# Reading the interface of a flavodoxin minibinder

The target is an archaeal flavodoxin: MSEIAIVYWSGTGNTEMMAKAIKEGIESSGGVALLKSVENAGLDDIKDAKAIVLGSPAMGAEELSEEMESFVSKMEKEGIKDKVAGAFGSYGWGDGQWMRDFVDRLRNDGFGVVGDGLMINSTPDEEGLERCREYGRMILKEIK

The starting minibinder, 75 residues long: GLDFDSLDGKSDEVQHALLLSEFLRLAKIPEPSKNERKAFIKSMRLMKKIYKRNAKLRKYQAGLEAIFDAMPKPQ

Predicted starting complex, target first:
């Protein structure tokens, strides 16, 4: 049974790199994390988790991917709340508004979001991957 | 460029006209700066919000989205 569930959508692979690094950070500190792409995840994967970590790149004009939007809407419809949460993703041309909106939404939904969400411009470099590992460690710390 | 904060308090028609003018200007820049890229995204985002609340203006949406989507924008 995983205490932390990471669910993400990724188009070009940048957000997937972030998700894997977040998992690495959790596990390097002794945590256990489930990692699933949103297409392979259901609410049963997150119902008993102490923390959920949700990832989407910035799509369109500062929006979640359709797949992550659908998953979050399903979470809201089923009343899932009162957990530690993380939010993460990559972006290209925008200014991070999708992440600010996503974090605000999760807080309004009843989640305790760690930090202000983690966003990386374009492809994560090694410094960026280390930021992802640290974010994973921060999330683990919040549930211990 | 457009001061997006100056839109507050203006009617949907005025906001849309200002946003559309900025969007089309930015769409013509062959190698936009980082700030021009951010403004391009924001102008489209704000117009989409107007289209959600104002059916009279929605007739412009499909054409502008086609222009927006034709620009390569990394994720």

All structures and binding effects here are computed predictions, not experimental measurements.

## Helix 2, helix 3 and the tail

How do the swaps K38R and P74I alter the way the binder recognises the target? Predicted recognition is about the same, so the starting design remains the current lead. On binder helix 2, arginine keeps the lysine's positive charge and its contact with target D95, and also reaches G94. In the binder's C-terminal tail, I74 loses the proline's contact with target W93 but keeps the backbone hydrogen bond to G92, which needs no particular side chain.

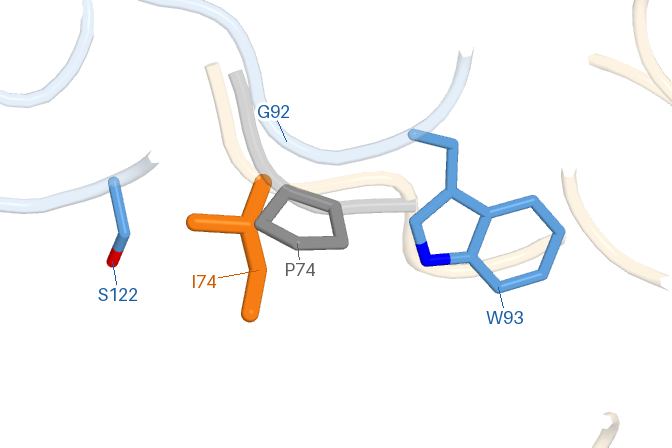
P74I near target G92, W93 and S122, with the old side chain in gray, the new one in orange and target residues in blue. In every panel, a dashed line is a polar contact in that particular model; only those that persist from model to model count as bonds in the text.

Should the F68M variant count as a downgrade from the current lead? Yes, it is a predicted downgrade. F68, on binder helix 3, rests against target G60 and A61, and with methionine the binder cannot be placed reliably. Such small residues leave the loop's backbone exposed, and a flat ring may cover it better than a flexible chain does.

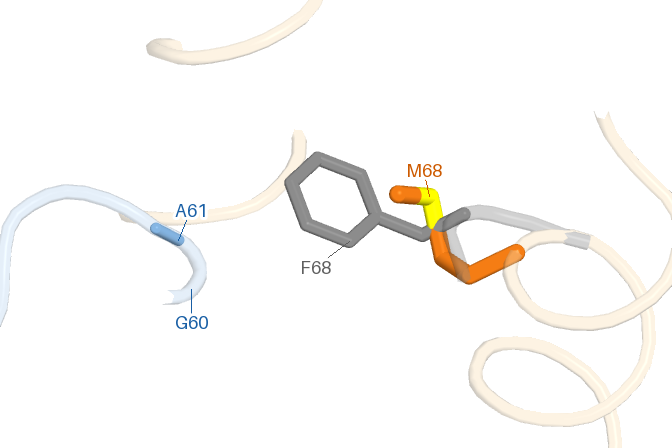
F68M laid onto the earlier design's pose, beside target G60 and A61.

Would a variant with R37G, R45K and Q75N outcompete the current lead for the target? No, it would be expected to lose. In the lead, binder R37 lies against target W93, R45 meets target E62 and Q97, and Q75 touches target M59. The variant's own contacts are uncertain. All three side chains get shorter, and glycine can loosen a helix, but no swap can be singled out.

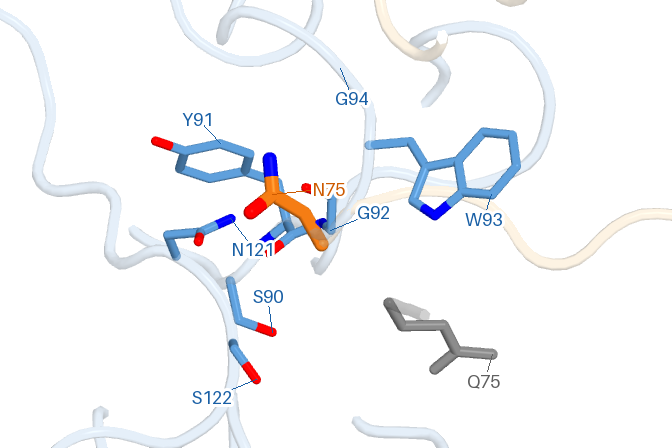
Q75N laid onto the earlier design's pose, near target S90 through G94, N121 and S122.

If the current lead acquires K38D and F68Y, which way does binding move? Downward, the prediction says, and no dependable bound arrangement emerges. K38D puts an acid beside target D95, while F68Y adds a hydroxyl to the ring covering target G60 and A61. Burying a hydroxyl without a partner can be costly, though either swap could be responsible.

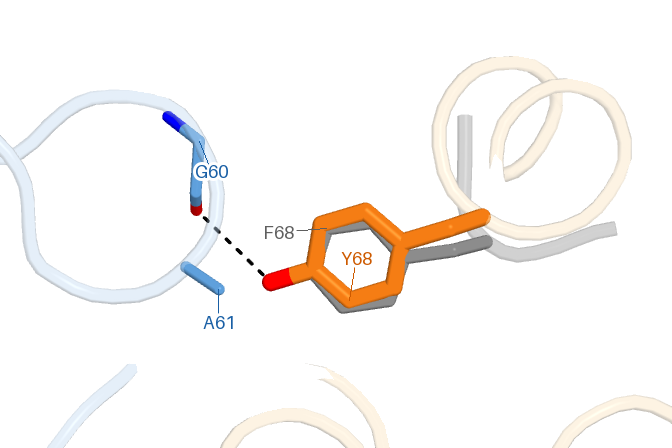
F68Y beside target G60 and A61.

True or false: with I41V, L64V and K73P, the binder no longer binds as well as the current lead? True, it is predicted to bind less well. In the lead, binder I41 sits among target A61, E62, W93 and G94, and binder K73 leans on W93. L64, on helix 3, has no lasting target contact, so trimming it might instead affect the binder's own fold. Without a trustworthy model of the new complex, the cause stays open.

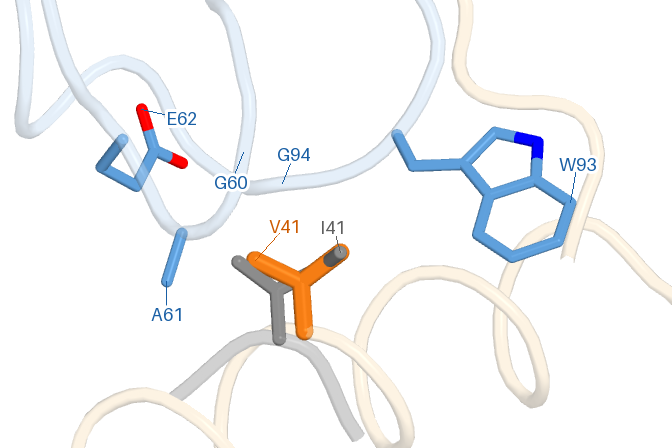
I41V among target G60, A61, E62, W93 and G94.

Does a variant carrying M44R and P72F bind more tightly than the current lead? No, modelled binding is weaker, and the binder's placement is unclear. Binder M44 offers target A61 a nonpolar surface, where arginine would bring a charge that is hard to bury. Binder P72 only grazes target W93, and a bulky ring there could reshape the tail. Either change might contribute.

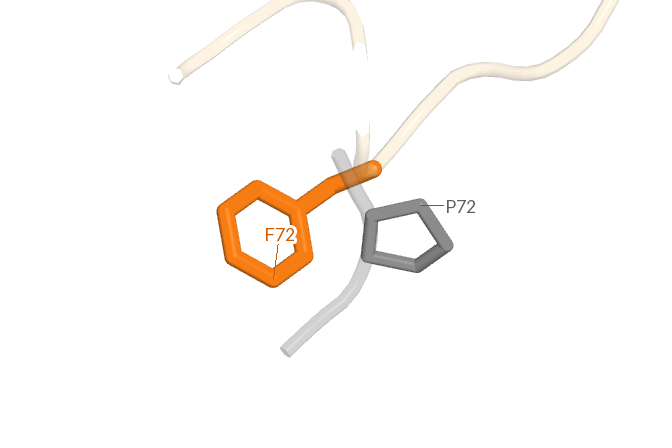
P72F laid onto the earlier design's pose, with no target residue close enough to be drawn.

## Around target W93 and D95

What do R37N, K38M and F40E do to recognition of the target? Predicted recognition worsens. In the current lead, binder R37 and F40 both press against target W93, while K38 meets target D95. The new contacts cannot be read with confidence. Trading an aromatic neighbour of tryptophan for a carboxylate looks unfavorable, but that swap is not tested alone.

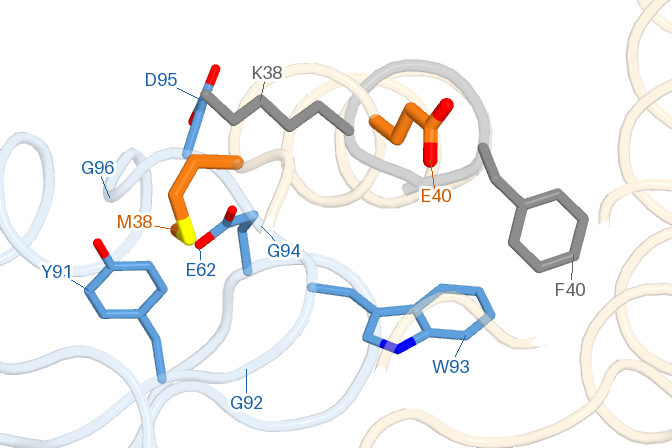
K38M and F40E laid onto the earlier design's pose, near target E62 and Y91 through G96.

Is the variant with D69E and M71R a step down from the current lead? Yes, by prediction it is. Both positions are on binder helix 3, where D69 makes no consistent target contact and M71 lies against target W93. The variant settles into no clear position. Replacing methionine's greasy side chain with a charged one seems the likelier cause, although the milder D69E cannot be excluded.

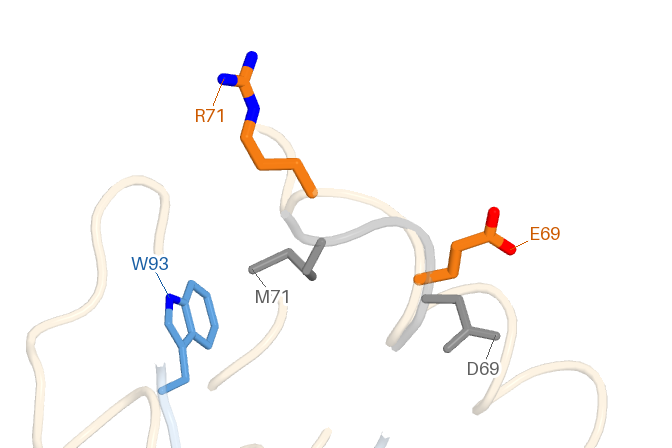
D69E and M71R laid onto the earlier design's pose, with target W93.

Would the P72A variant beat the current lead in a contest for the target? No, it is expected to lose. Binder P72 hardly reaches target W93, yet alanine leaves the binding geometry uncertain, so direct contact explains little. Proline restricts the backbone, and a small, more permissive alanine may do less to hold the tail in shape.

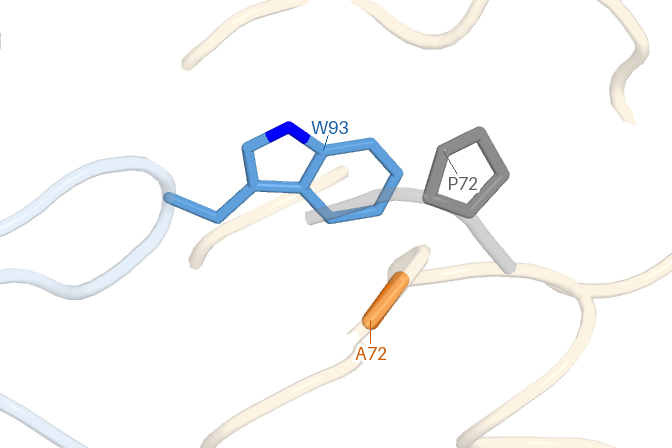
P72A laid onto the earlier design's pose, with target W93.

Suppose the current lead picks up R37K and K73P: where does binding go? Down, according to the model. Binder R37 and K73 both touch target W93 in the lead, and their replacements cannot be located reliably. Lysine keeps arginine's charge but lacks its flat guanidinium group, while proline shortens the reach of position 73 and stiffens the tail. This pair does not separate those effects.

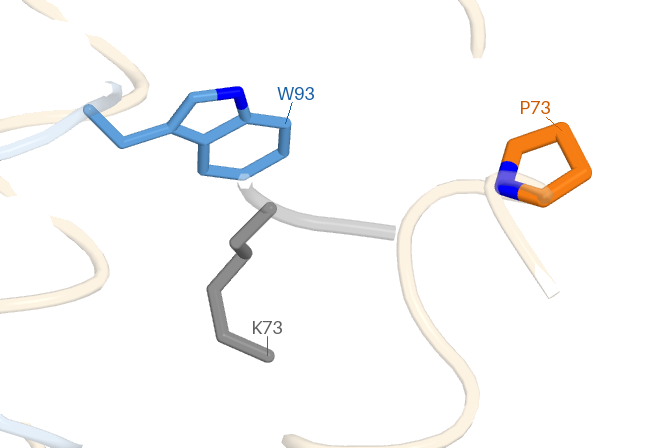
K73P laid onto the earlier design's pose, with target W93.

True or false: N35S, R37K and K73P together leave the binder weaker than the current lead? True, computed binding is weaker. The extra swap is on binder helix 2, where N35 has no regular partner on the target. Serine there does not make up for changing two neighbours of target W93, and the complex again remains poorly defined.

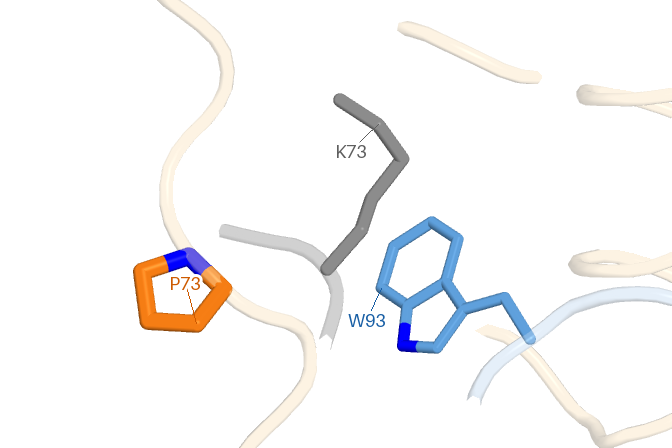
K73P in this variant, laid onto the earlier design's pose near target W93.

Does the K38I variant hold the target more tightly than the current lead? Yes, it is predicted to bind far more tightly, and it becomes the current lead. Binder I38 keeps the contact with target D95 and adds G94. Arginine reaches both too, without a gain when paired with P74I, so contacts alone do not explain the jump. Shedding a long, positively charged side chain may be what helps, surprising as that is beside an aspartate.

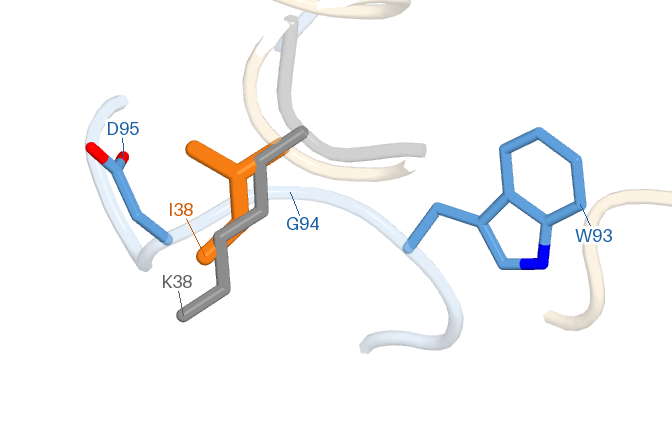
K38I beside target W93, G94 and D95.

## Across the target's A61 and W93 loops

How do F40I, I41M and F68V change recognition of the target? Predicted recognition becomes far worse, with no convincing fit. In the current lead, binder F40 touches target W93, F68 lies against the target's A61 loop, and I41 bridges the two loops. Every replacement is still hydrophobic, which suggests that shape matters: two rings disappear, and a branched side chain becomes a linear one.

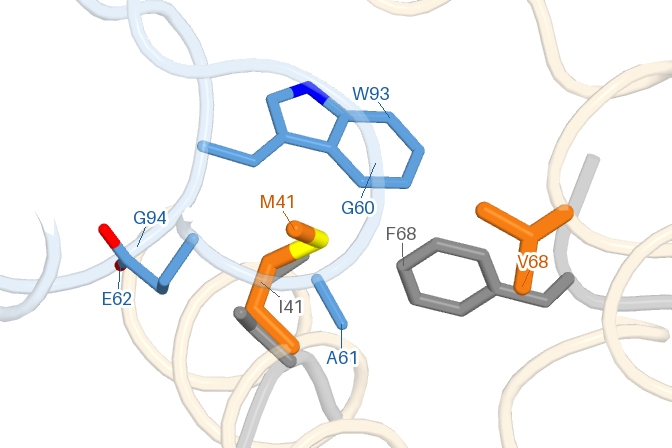
I41M and F68V near target G60, A61, E62, W93 and G94.

Should a variant with R37G and K73E be considered a downgrade from the current lead? Yes, the predicted loss is large. Both binder positions flank target W93 in the lead, and the new arrangement is unresolved. Glycine removes a side chain and may destabilise helix 2, while glutamate brings negative charge toward an already acidic site. Both could play a part.

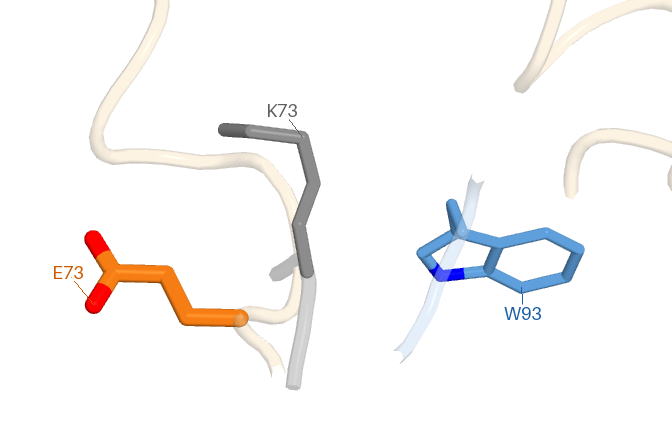
K73E beside target W93.

Could the R37A variant outcompete the current lead? No, it would be expected to lose. Binder A37 still touches target W93, but a methyl group covers much less of the ring than arginine can. Since alanine suits helices, the loss probably reflects the missing side chain, perhaps including an attraction between its positive charge and the aromatic face.

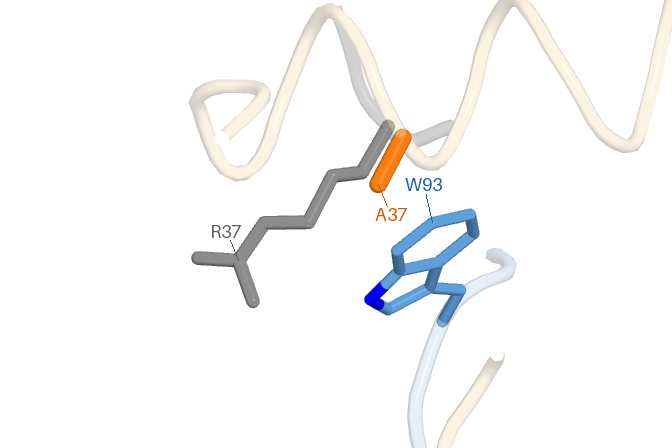
R37A beside target W93.

If the current lead takes on A62K, P72V and K73P, which direction does binding move? Sharply upward in the prediction, and all three swaps carry forward. Binder V72 rests on target W93, which P72 only brushed, and P73 keeps the lysine's contact with that ring. Binder K62, on helix 3, makes no stable target contact, just like the alanine before it.

Elsewhere, binder Q75 gains backbone hydrogen bonding to target T12, and binder R45 reaches target A61. The tail may be settling differently, though no single swap can take the credit. K73P also appears in three losing variants, so its effect may depend on its neighbours.

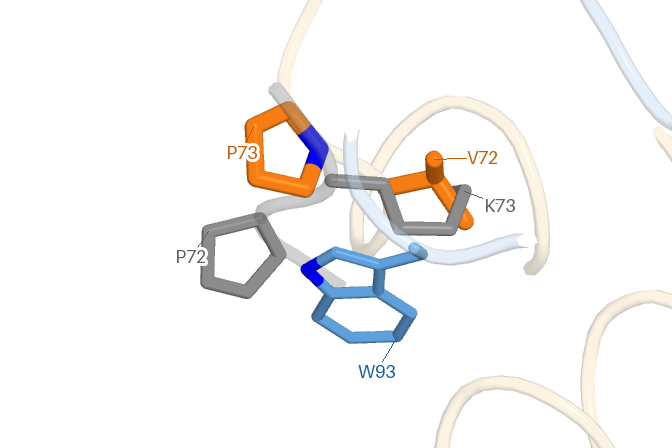
K73P and P72V beside target W93.

True or false: with I41V and M44L, the binder falls short of the current lead? False, it is predicted to bind better and becomes the current lead. Binder V41 retains target A61, E62 and W93, and recovers a G94 contact that I41 lacks by this stage. Binder L44 stays against target A61, while F68 loses touch with that residue. The shorter side chains may fit well together, but I41V also occurs in a losing variant, and neither swap is isolated.

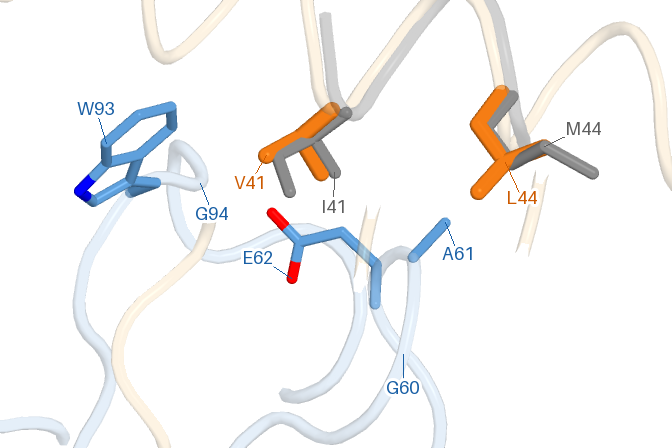
I41V and M44L among target G60, A61, E62, W93 and G94.

Does the I38E variant bind more tightly than the current lead? No, modelled binding is essentially unchanged, and the lead keeps I38. Both residues touch target D95, and E38 adds a backbone hydrogen bond to target W93. That glutamate matches isoleucine suggests this binder position need not be hydrophobic, and fits the idea that losing lysine is what matters.

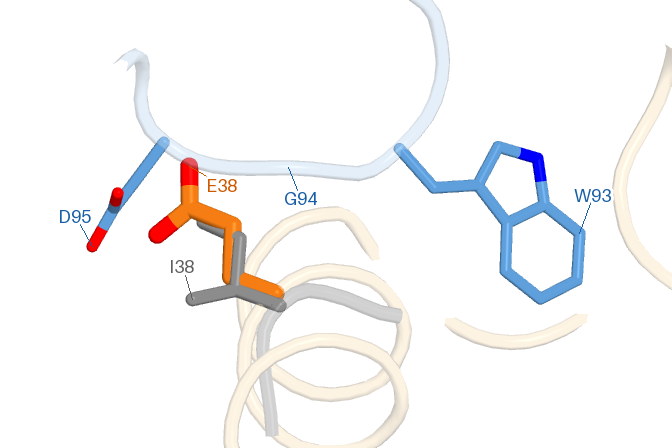
I38E beside target W93, G94 and D95.

## What this flavodoxin wants from a binder

The best design carries K38I, I41V, M44L, A62K, P72V and K73P. Its interface is modelled with confidence, and its predicted binding is far better than the starting design's.

Its sequence is: GLDFDSLDGKSDEVQHALLLSEFLRLAKIPEPSKNERIAFVKSLRLMKKIYKRNAKLRKYQKGLEAIFDAMVPPQ

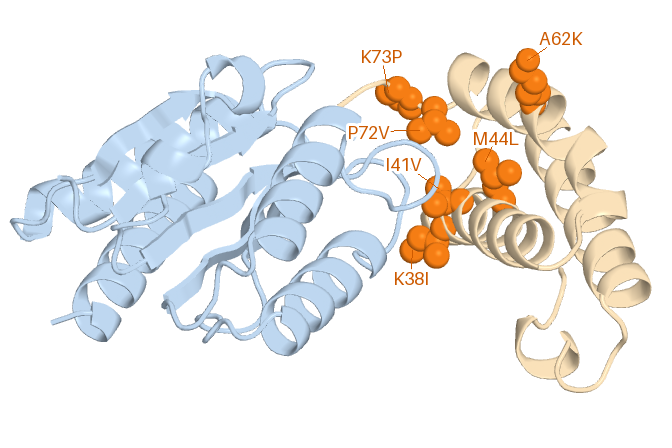
The whole final complex, with the target in pale blue, the binder in pale orange and side chains that differ from the start as orange spheres.

The predictions favor surrounding target W93. The best design does so with a long arginine at 37, an aromatic F40, a nonpolar M71 and the compact tail pair V72 and P73. Beside target D95, binder position 38 does much better with isoleucine than with lysine, and glutamate serves about as well as isoleucine.

Along target G60 and A61, the favored binder residues are the branched, nonpolar V41 and L44, plus phenylalanine at 68. Positive side chains meet the neighbouring acids: binder R45 lies against target E62, and binder K48 forms a salt bridge with target E63. At the tail's tip, Q75 hydrogen-bonds to target T12 and S90. These polar contacts are modelled, but no variant tests one alone.

The clearest things to avoid are methionine at binder position 68 and alanine at 37 or 72, each of which weakens predicted binding by itself. With less certainty, because they come only in combinations, the predictions also disfavor glycine at 37, charges at 40, 44 or 71, and an acid at 73.